Client: Which surface does this minibinder cover on its target, the 4-hydroxy-4-methyl-2-oxoglutarate aldolase from Methanosphaera?

Target: MAKITPKSILKQNRKEKKITEKNLEQKASSDNVSDAMKNIFNISGVIEGIKPIDNSFKVVGRIRTAQTDSNDWGTLIKAIYECKEDEILFVKCSDDKKAVWGEMASTAALKNKLKATVIFGASRDTNEIKDLGYKVFSKTTRSNAGLPSYEGTIGEDIIIDDRIIKTGDLLIGDSDGVVIVSQDDVDTILKEVNNIKKFEDKCIKKLVDEDLNLDDILGI

Starting design: MSKEIKELLEDLKELVEESKEDDEEFLKEAKKLIKEIQEAAKNDTKEAKFKIMRKTRKLARKIYFEIEDEDEELMAMFEYARMILKEVNKV

A model of the two together, with the target as the first chain:
Amino acid sequence: MAKITPKSILKQNRKEKKITEKNLEQKASSDNVSDAMKNIFNISGVIEGIKPIDNSFKVVGRIRTAQTDSNDWGTLIKAIYECKEDEILFVKCSDDKKAVWGEMASTAALKNKLKATVIFGASRDTNEIKDLGYKVFSKTTRSNAGLPSYEGTIGEDIIIDDRIIKTGDLLIGDSDGVVIVSQDDVDTILKEVNNIKKFEDKCIKKLVDEDLNLDDILGI
Amino acid sequence: MSKEIKELLEDLKELVEESKEDDEEFLKEAKKLIKEIQEAAKNDTKEAKFKIMRKTRKLARKIYFEIEDEDEELMAMFEYARMILKEVNKV
């Protein structure tokens, strides 16, 4: 009797592949990264209040920062062209009372090969952006926008909730939220994410394949 | 900085100074970081808070990579660093 198939062996080998920065988007979640930050540093890593405009949006990438007043959307137009390919534009707005990002900005960003735009503030044109497939995260949506001025900053450090956020930091965003890891911490956090995923996979396998209760599996 | 942070730092300092860890470069770097963190902890400014967090995260990373299975001493150092980070990041 044949005990195993070549395809079953290949599935096992794929499951054992190491999680790296390059495959983090496919292999892990913002939740895993937040858990790793809790385990190593006792912090959540979460940037509060940001959600994707479409729950299917998921992104991992290095950020380029921008900061603007919500009445100024022109700074972000300039910021598109200061981003490198595959970067995520991360924006801090003064408030969320005016949209700073919409369909035209998303079209331009997609053409310039940005990975996503993540806004601590407001966006608009939600349906049009979803149809483009460009990934946008924001605190909220609003119909009203300001002016195409250019009074903000690009590439400079920003502060949200007593956290310094720098160009080059790693961002993970999905339906559960946005987690940012300082660039100096990335290798350590990736190592811990691998440990977390191995532990979770082991626990789920025990739960499904063995007659064990989850509290016993976790030692609660 | 708070009394709790200063007490945790002194406990961590003593643990590192009495350590039997073979890696002398790790211990040297840990002692240096602890001194820098203690100096920053003398102030109550937002800049001091950021420095404490940054240097304590660096210390936590170094301990994390030093830990091998069932090393109780390094695990204790790690827990002190994590408790300091929790206290500094307290709302």

Consultant: It covers a hydrophobic patch at the end of a target helix, around Ile40 and Phe41, and the loop that follows. It also reaches a largely polar helical stretch from Asp184 to Asn195, and a site formed by Ile159, Asp162 and Ile164. The 91-residue binder meets these with its third and fourth helices. All structures and effects here are computed predictions, untested by experiment.

Client: What does methionine 83 to leucine do?

Consultant: It is predicted to be harmless, but brings no gain. Either side chain, on helix 4, only grazes the target's Asn42. The starting sequence remains the working design.

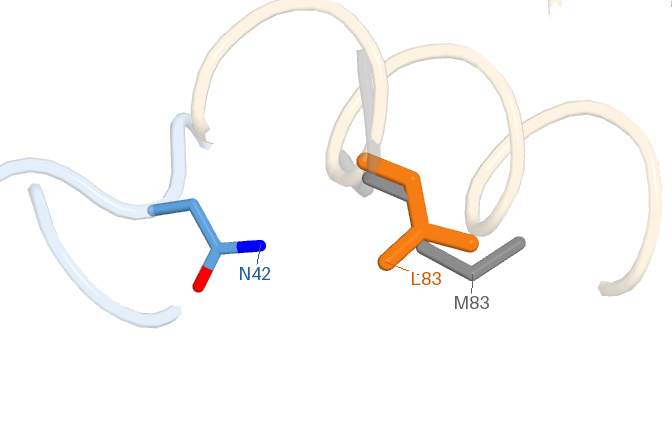
Methionine 83 to leucine, with the old side chain gray, the new one orange and the target's Asn42 blue. Only one of the repeated predictions is pictured each time, with dashes for its possible hydrogen bonds; only those that persist from model to model count as bonds in the text.

Client: And arginine 57 to histidine, on helix 3?

Consultant: Predicted affinity decreases sharply. Arg57 lies against the target's Phe41 and forms a salt bridge with its Asp185. Histidine touches both, but offers a hydrogen bond in place of the bridge. Elsewhere, binder Phe50 loses target Ile159 and Ile164, and binder Arg82 loses its bond to the target's Lys38 backbone. A shorter, mostly neutral side chain seems a poor substitute here.

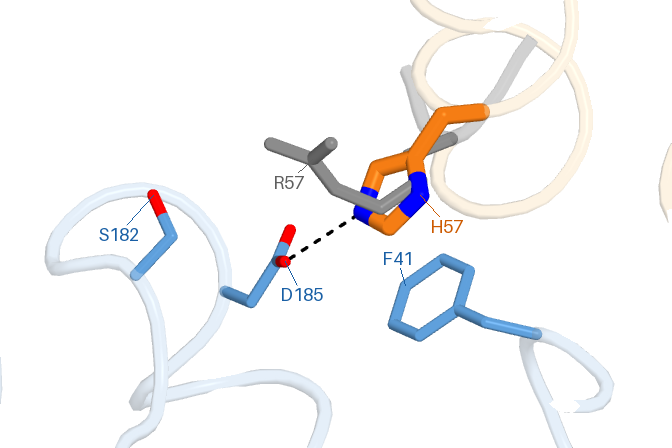
Arginine 57 to histidine, beside target Phe41, Ser182 and Asp185.

Client: What about arginine 61 to glutamate, a turn further along?

Consultant: That is predicted to be very harmful. Arg61 rests on the target's Phe41, Asp184 and Thr188 and pairs with its Asp185. The candidate has no reliable placement, plausibly because glutamate puts a negative charge beside those aspartates.

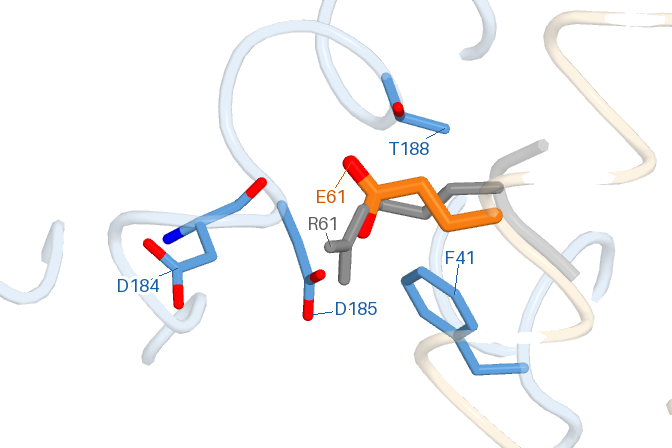
Arginine 61 to glutamate, with target Phe41, Asp184, Asp185 and Thr188.

Client: How does alanine 60 to isoleucine fare?

Consultant: Predicted affinity decreases. Ala60, on helix 3, sits against the target's Phe41. Isoleucine reaches target Ile40 as well, but binder Asn89 loses touch with target Ile43. The extra bulk may disturb a close fit, so an added contact need not be a gain.

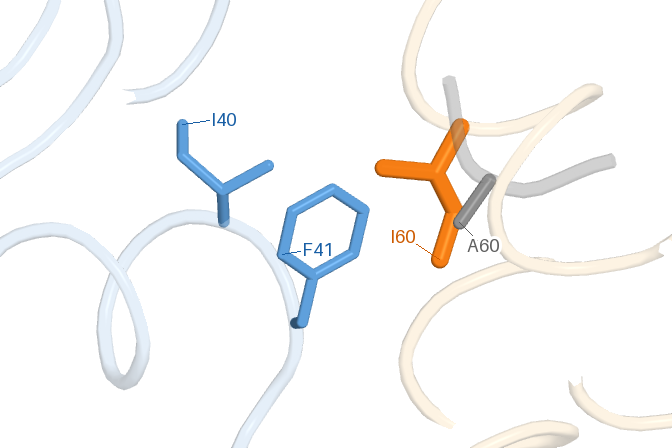
Alanine 60 to isoleucine, next to target Ile40 and Phe41.

Client: What happens with arginine 57 to tyrosine?

Consultant: There is a large decrease in predicted affinity. Tyrosine cannot form arginine's salt bridge with target Asp185, and the candidate's position on the target is uncertain. Together with histidine, this suggests that a ring cannot replace a long, positively charged side chain here.

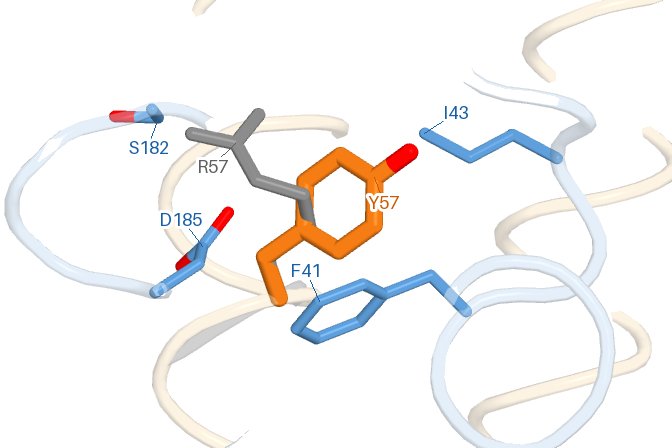
Arginine 57 to tyrosine, overlaid on the earlier design's pose, with target Phe41, Ile43, Ser182 and Asp185.

Client: And leucine 85 to glutamine, on helix 4?

Consultant: The edit is predicted to be strongly harmful. Leu85 presses against the target's Phe41, and with glutamine no dependable arrangement emerges. A polar amide is probably a poor partner for that hydrophobic ring.

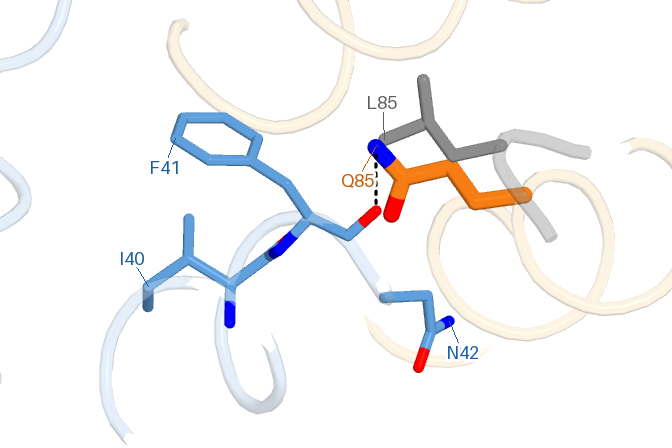
Leucine 85 to glutamine, near target Ile40, Phe41 and Asn42.

Client: What does arginine 82 to glutamine do?

Consultant: Predicted affinity decreases greatly. From helix 4, Arg82 hydrogen-bonds to the target backbone at Lys38 and Asn39, lies along Ile40 and Asn42, and bonds to Asn42 through its own backbone. Glutamine keeps the bonds to Asn39 and Asn42 but loses the rest, probably for lack of reach. Binder Asn89 also loses target Ile43, and a new bond from binder Arg61 to the target's Asp184 backbone does not make up the difference.

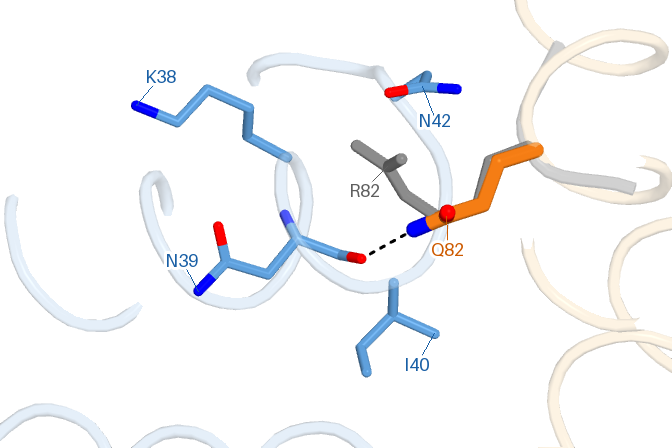
Arginine 82 to glutamine, with target Lys38, Asn39, Ile40 and Asn42.

Client: How about alanine 60 to glutamine?

Consultant: It is predicted to be very harmful. Alanine's methyl group fits against the target's Phe41, whereas this candidate cannot be placed with confidence. Since isoleucine also does worse, space appears limited, and burying a polar group may add to the cost.

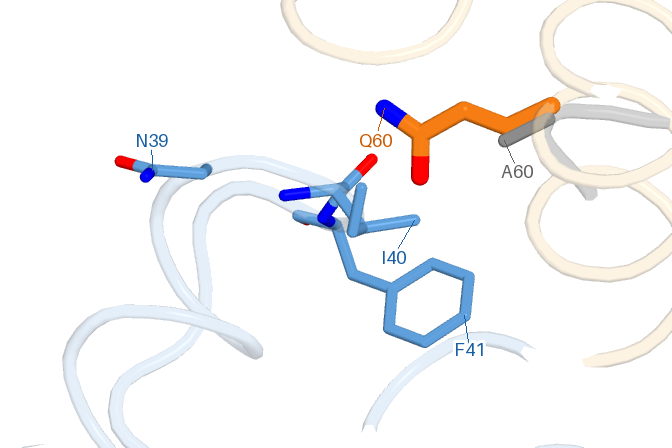
Alanine 60 to glutamine, overlaid on the earlier design's pose, with target Asn39, Ile40 and Phe41.

Client: And arginine 82 to lysine?

Consultant: Predicted affinity decreases steeply. Lysine keeps the bonds to target Asn39 and Asn42 and still touches Ile40, but loses the Lys38 backbone bond and the packing against Asn42. Binder Asn89 again parts from target Ile43. Charge alone seems insufficient: arginine's branched guanidinium group can span neighboring backbone carbonyls, which neither replacement manages.

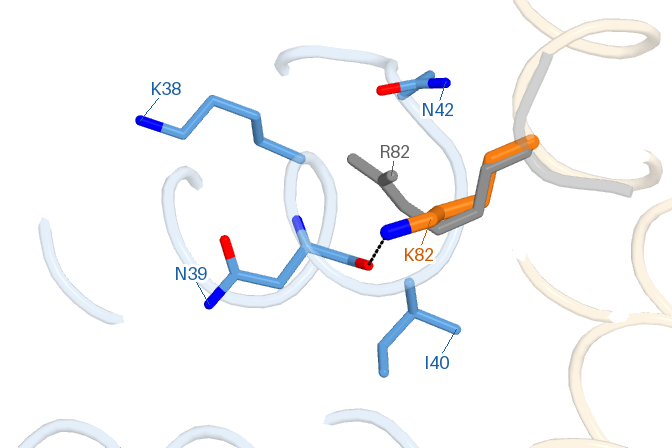
Arginine 82 to lysine, with target Lys38, Asn39, Ile40 and Asn42.

Client: What comes of leucine 85 to threonine?

Consultant: The edit is predicted to be harmful. Threonine trades leucine's packing against target Phe41 for a hydrogen bond to that residue's backbone. As with glutamine, the likely lesson is that covering the ring matters more than adding a polar group.

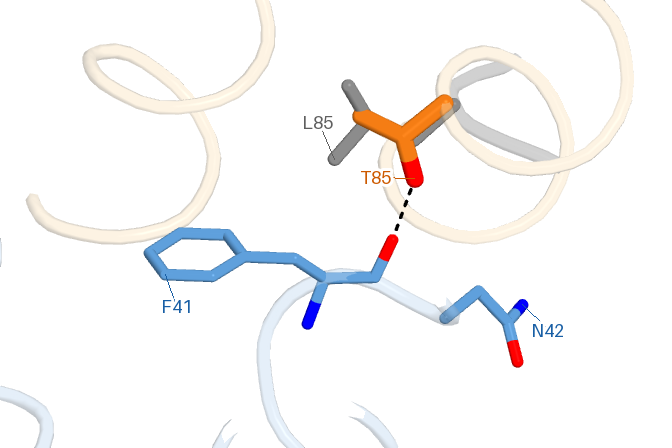
Leucine 85 to threonine, beside target Phe41 and Asn42.

Client: And tyrosine 64 to phenylalanine, on helix 3?

Consultant: Predicted affinity is about unchanged. The ring still lies against the target's Ile40, Thr188 and Lys191, while contact with Glu192 and the hydrogen bonds to it and Asn195 disappear. Those bonds may add little because water competes for them. The working design keeps tyrosine.

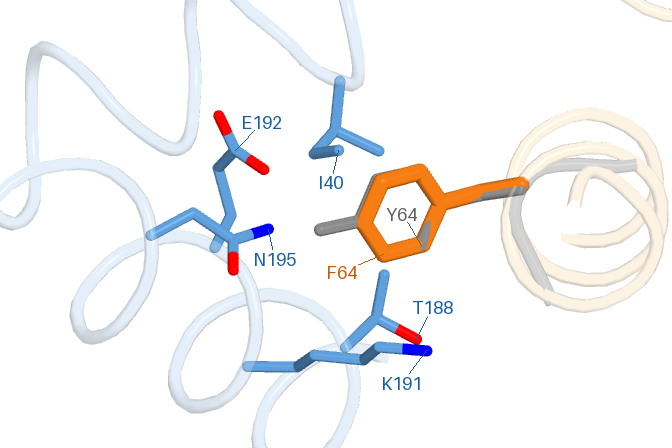
Tyrosine 64 to phenylalanine, among target Ile40, Thr188, Lys191, Glu192 and Asn195.

Client: What about phenylalanine 78 to serine?

Consultant: A large decrease in predicted affinity follows. Phe78, on helix 4, covers the target's Ile40, and the serine candidate has no trustworthy binding arrangement. A small polar side chain presumably leaves a gap at this hydrophobic contact.

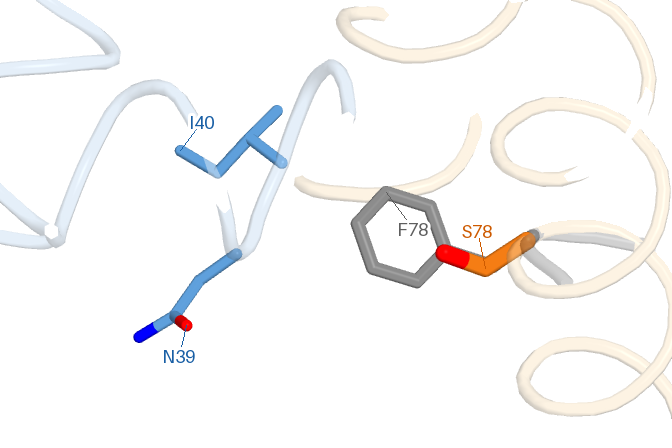
Phenylalanine 78 to serine, near target Asn39 and Ile40.

Client: How does lysine 86 to phenylalanine fare?

Consultant: Predicted affinity increases, and Phe86 enters the working design. Both side chains lean from helix 4 onto the target's Asn42, so the contacts alone do not explain the gain. A flat, rigid ring may cover the amide better than flexible lysine does.

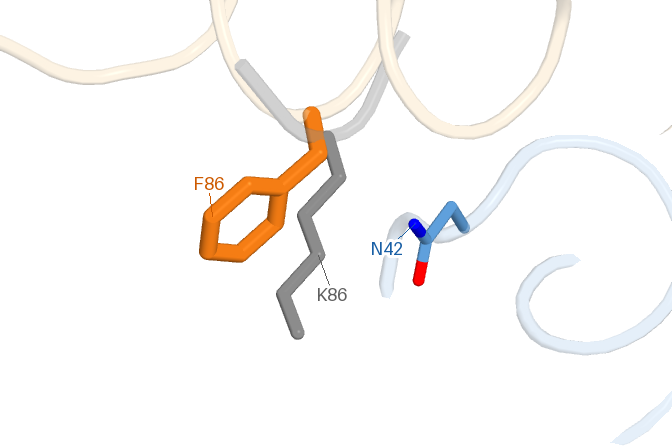
Lysine 86 to phenylalanine, beside target Asn42.

Client: And phenylalanine 50 to leucine, on helix 3?

Consultant: That is predicted to be harmful. Phe50 spreads across the target's Ile159, Asp162 and Ile164. Leucine reaches only Ile164, and the binder shifts on the target, suggesting that this site needs the ring's breadth.

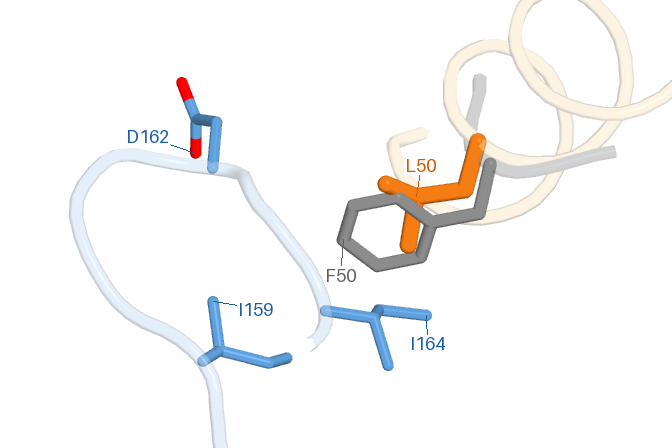
Phenylalanine 50 to leucine, with target Ile159, Asp162 and Ile164.

Client: What does phenylalanine 65 to tyrosine do?

Consultant: It is predicted to be helpful, so Tyr65 joins Phe86 in the working design. The ring, on helix 3, stays against the target's Thr188 and Lys191, and tyrosine adds a hydrogen bond to Thr188. The gain probably comes from making that bond without giving up packing.

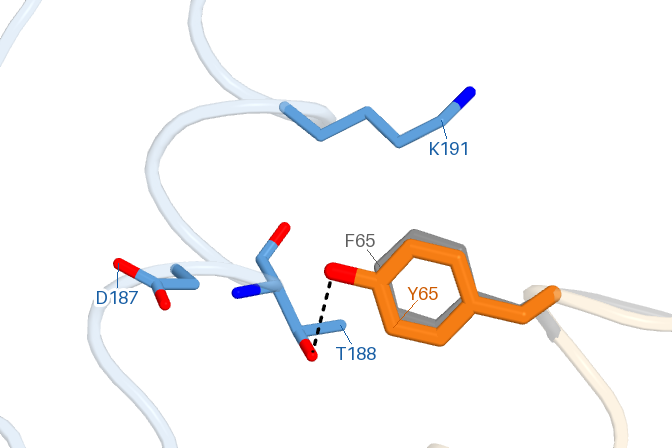
Phenylalanine 65 to tyrosine, near target Asp187, Thr188 and Lys191.

Client: How about lysine 49 to tyrosine?

Consultant: Predicted affinity decreases. Lys49, on helix 3, forms a salt bridge with the target's Asp162, while tyrosine finds no lasting contact. Losing the charge pair is the likely cause.

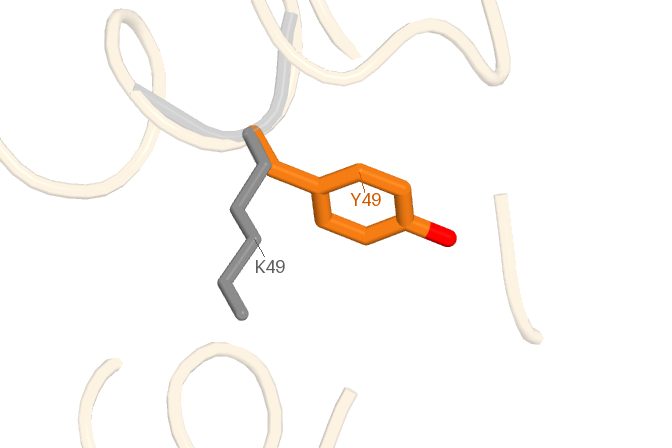
Lysine 49 to tyrosine, with the old binder overlaid on the new pose.

Client: And leucine 85 to isoleucine?

Consultant: This edit is predicted to be harmless, with no advantage, so leucine stays. Isoleucine preserves the packing against target Phe41. Set beside glutamine and threonine, it suggests that a sizable hydrophobic side chain matters more than its exact shape.

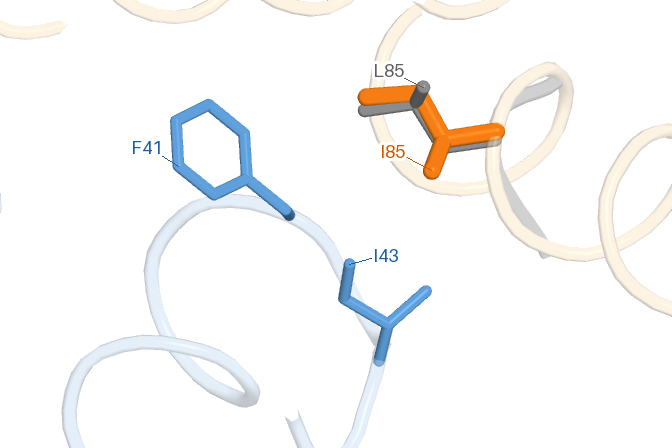
Leucine 85 to isoleucine, beside target Phe41 and Ile43.

Client: What about aspartate 69 to glutamate?

Consultant: Predicted affinity stays about level. This binder loop position has no persistent contact with the target in either form, and the edit is not carried forward.

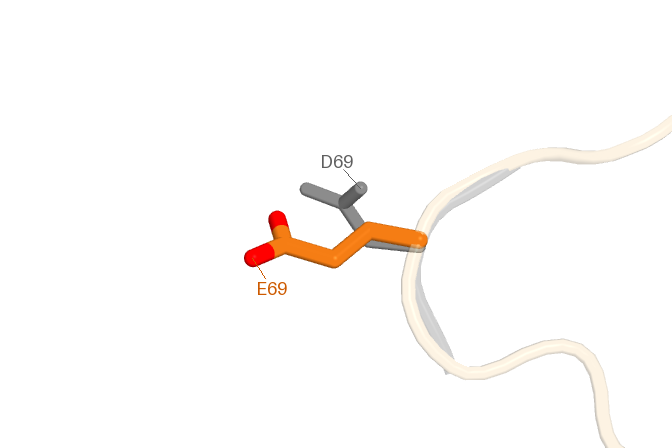
Aspartate 69 to glutamate in close-up.

Client: Which design comes out best overall?

Consultant: The one carrying lysine 86 to phenylalanine and phenylalanine 65 to tyrosine. Its predicted affinity is higher than the starting design's, and its interface is modelled with confidence.

Final design: MSKEIKELLEDLKELVEESKEDDEEFLKEAKKLIKEIQEAAKNDTKEAKFKIMRKTRKLARKIYYEIEDEDEELMAMFEYARMILFEVNKV

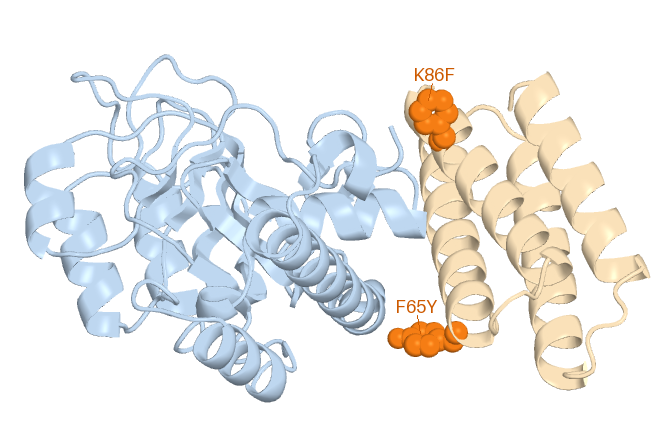
The whole final complex, with the target pale blue, the binder pale orange and the changed side chains, Tyr65 and Phe86, as orange spheres.

Client: So what does this target want from a binder?

Consultant: The predictions favor close hydrophobic cover for the target's Ile40 and Phe41, supplied by the binder's Phe78, a small Ala60, and leucine or isoleucine at 85. Around that core, they favor binder Arg57 and Arg61 facing target Asp185, binder Lys49 facing target Asp162, and specifically arginine at 82 for the target backbone at Lys38 and Asn39.

Rings suit the other binder sites: phenylalanine at 50 and 86, tyrosine at 65, and either at 64. The predictions argue against polar side chains on the hydrophobic patch, extra bulk at 60, a smaller residue at 50, and removing or reversing the positive charges that meet the target's aspartates.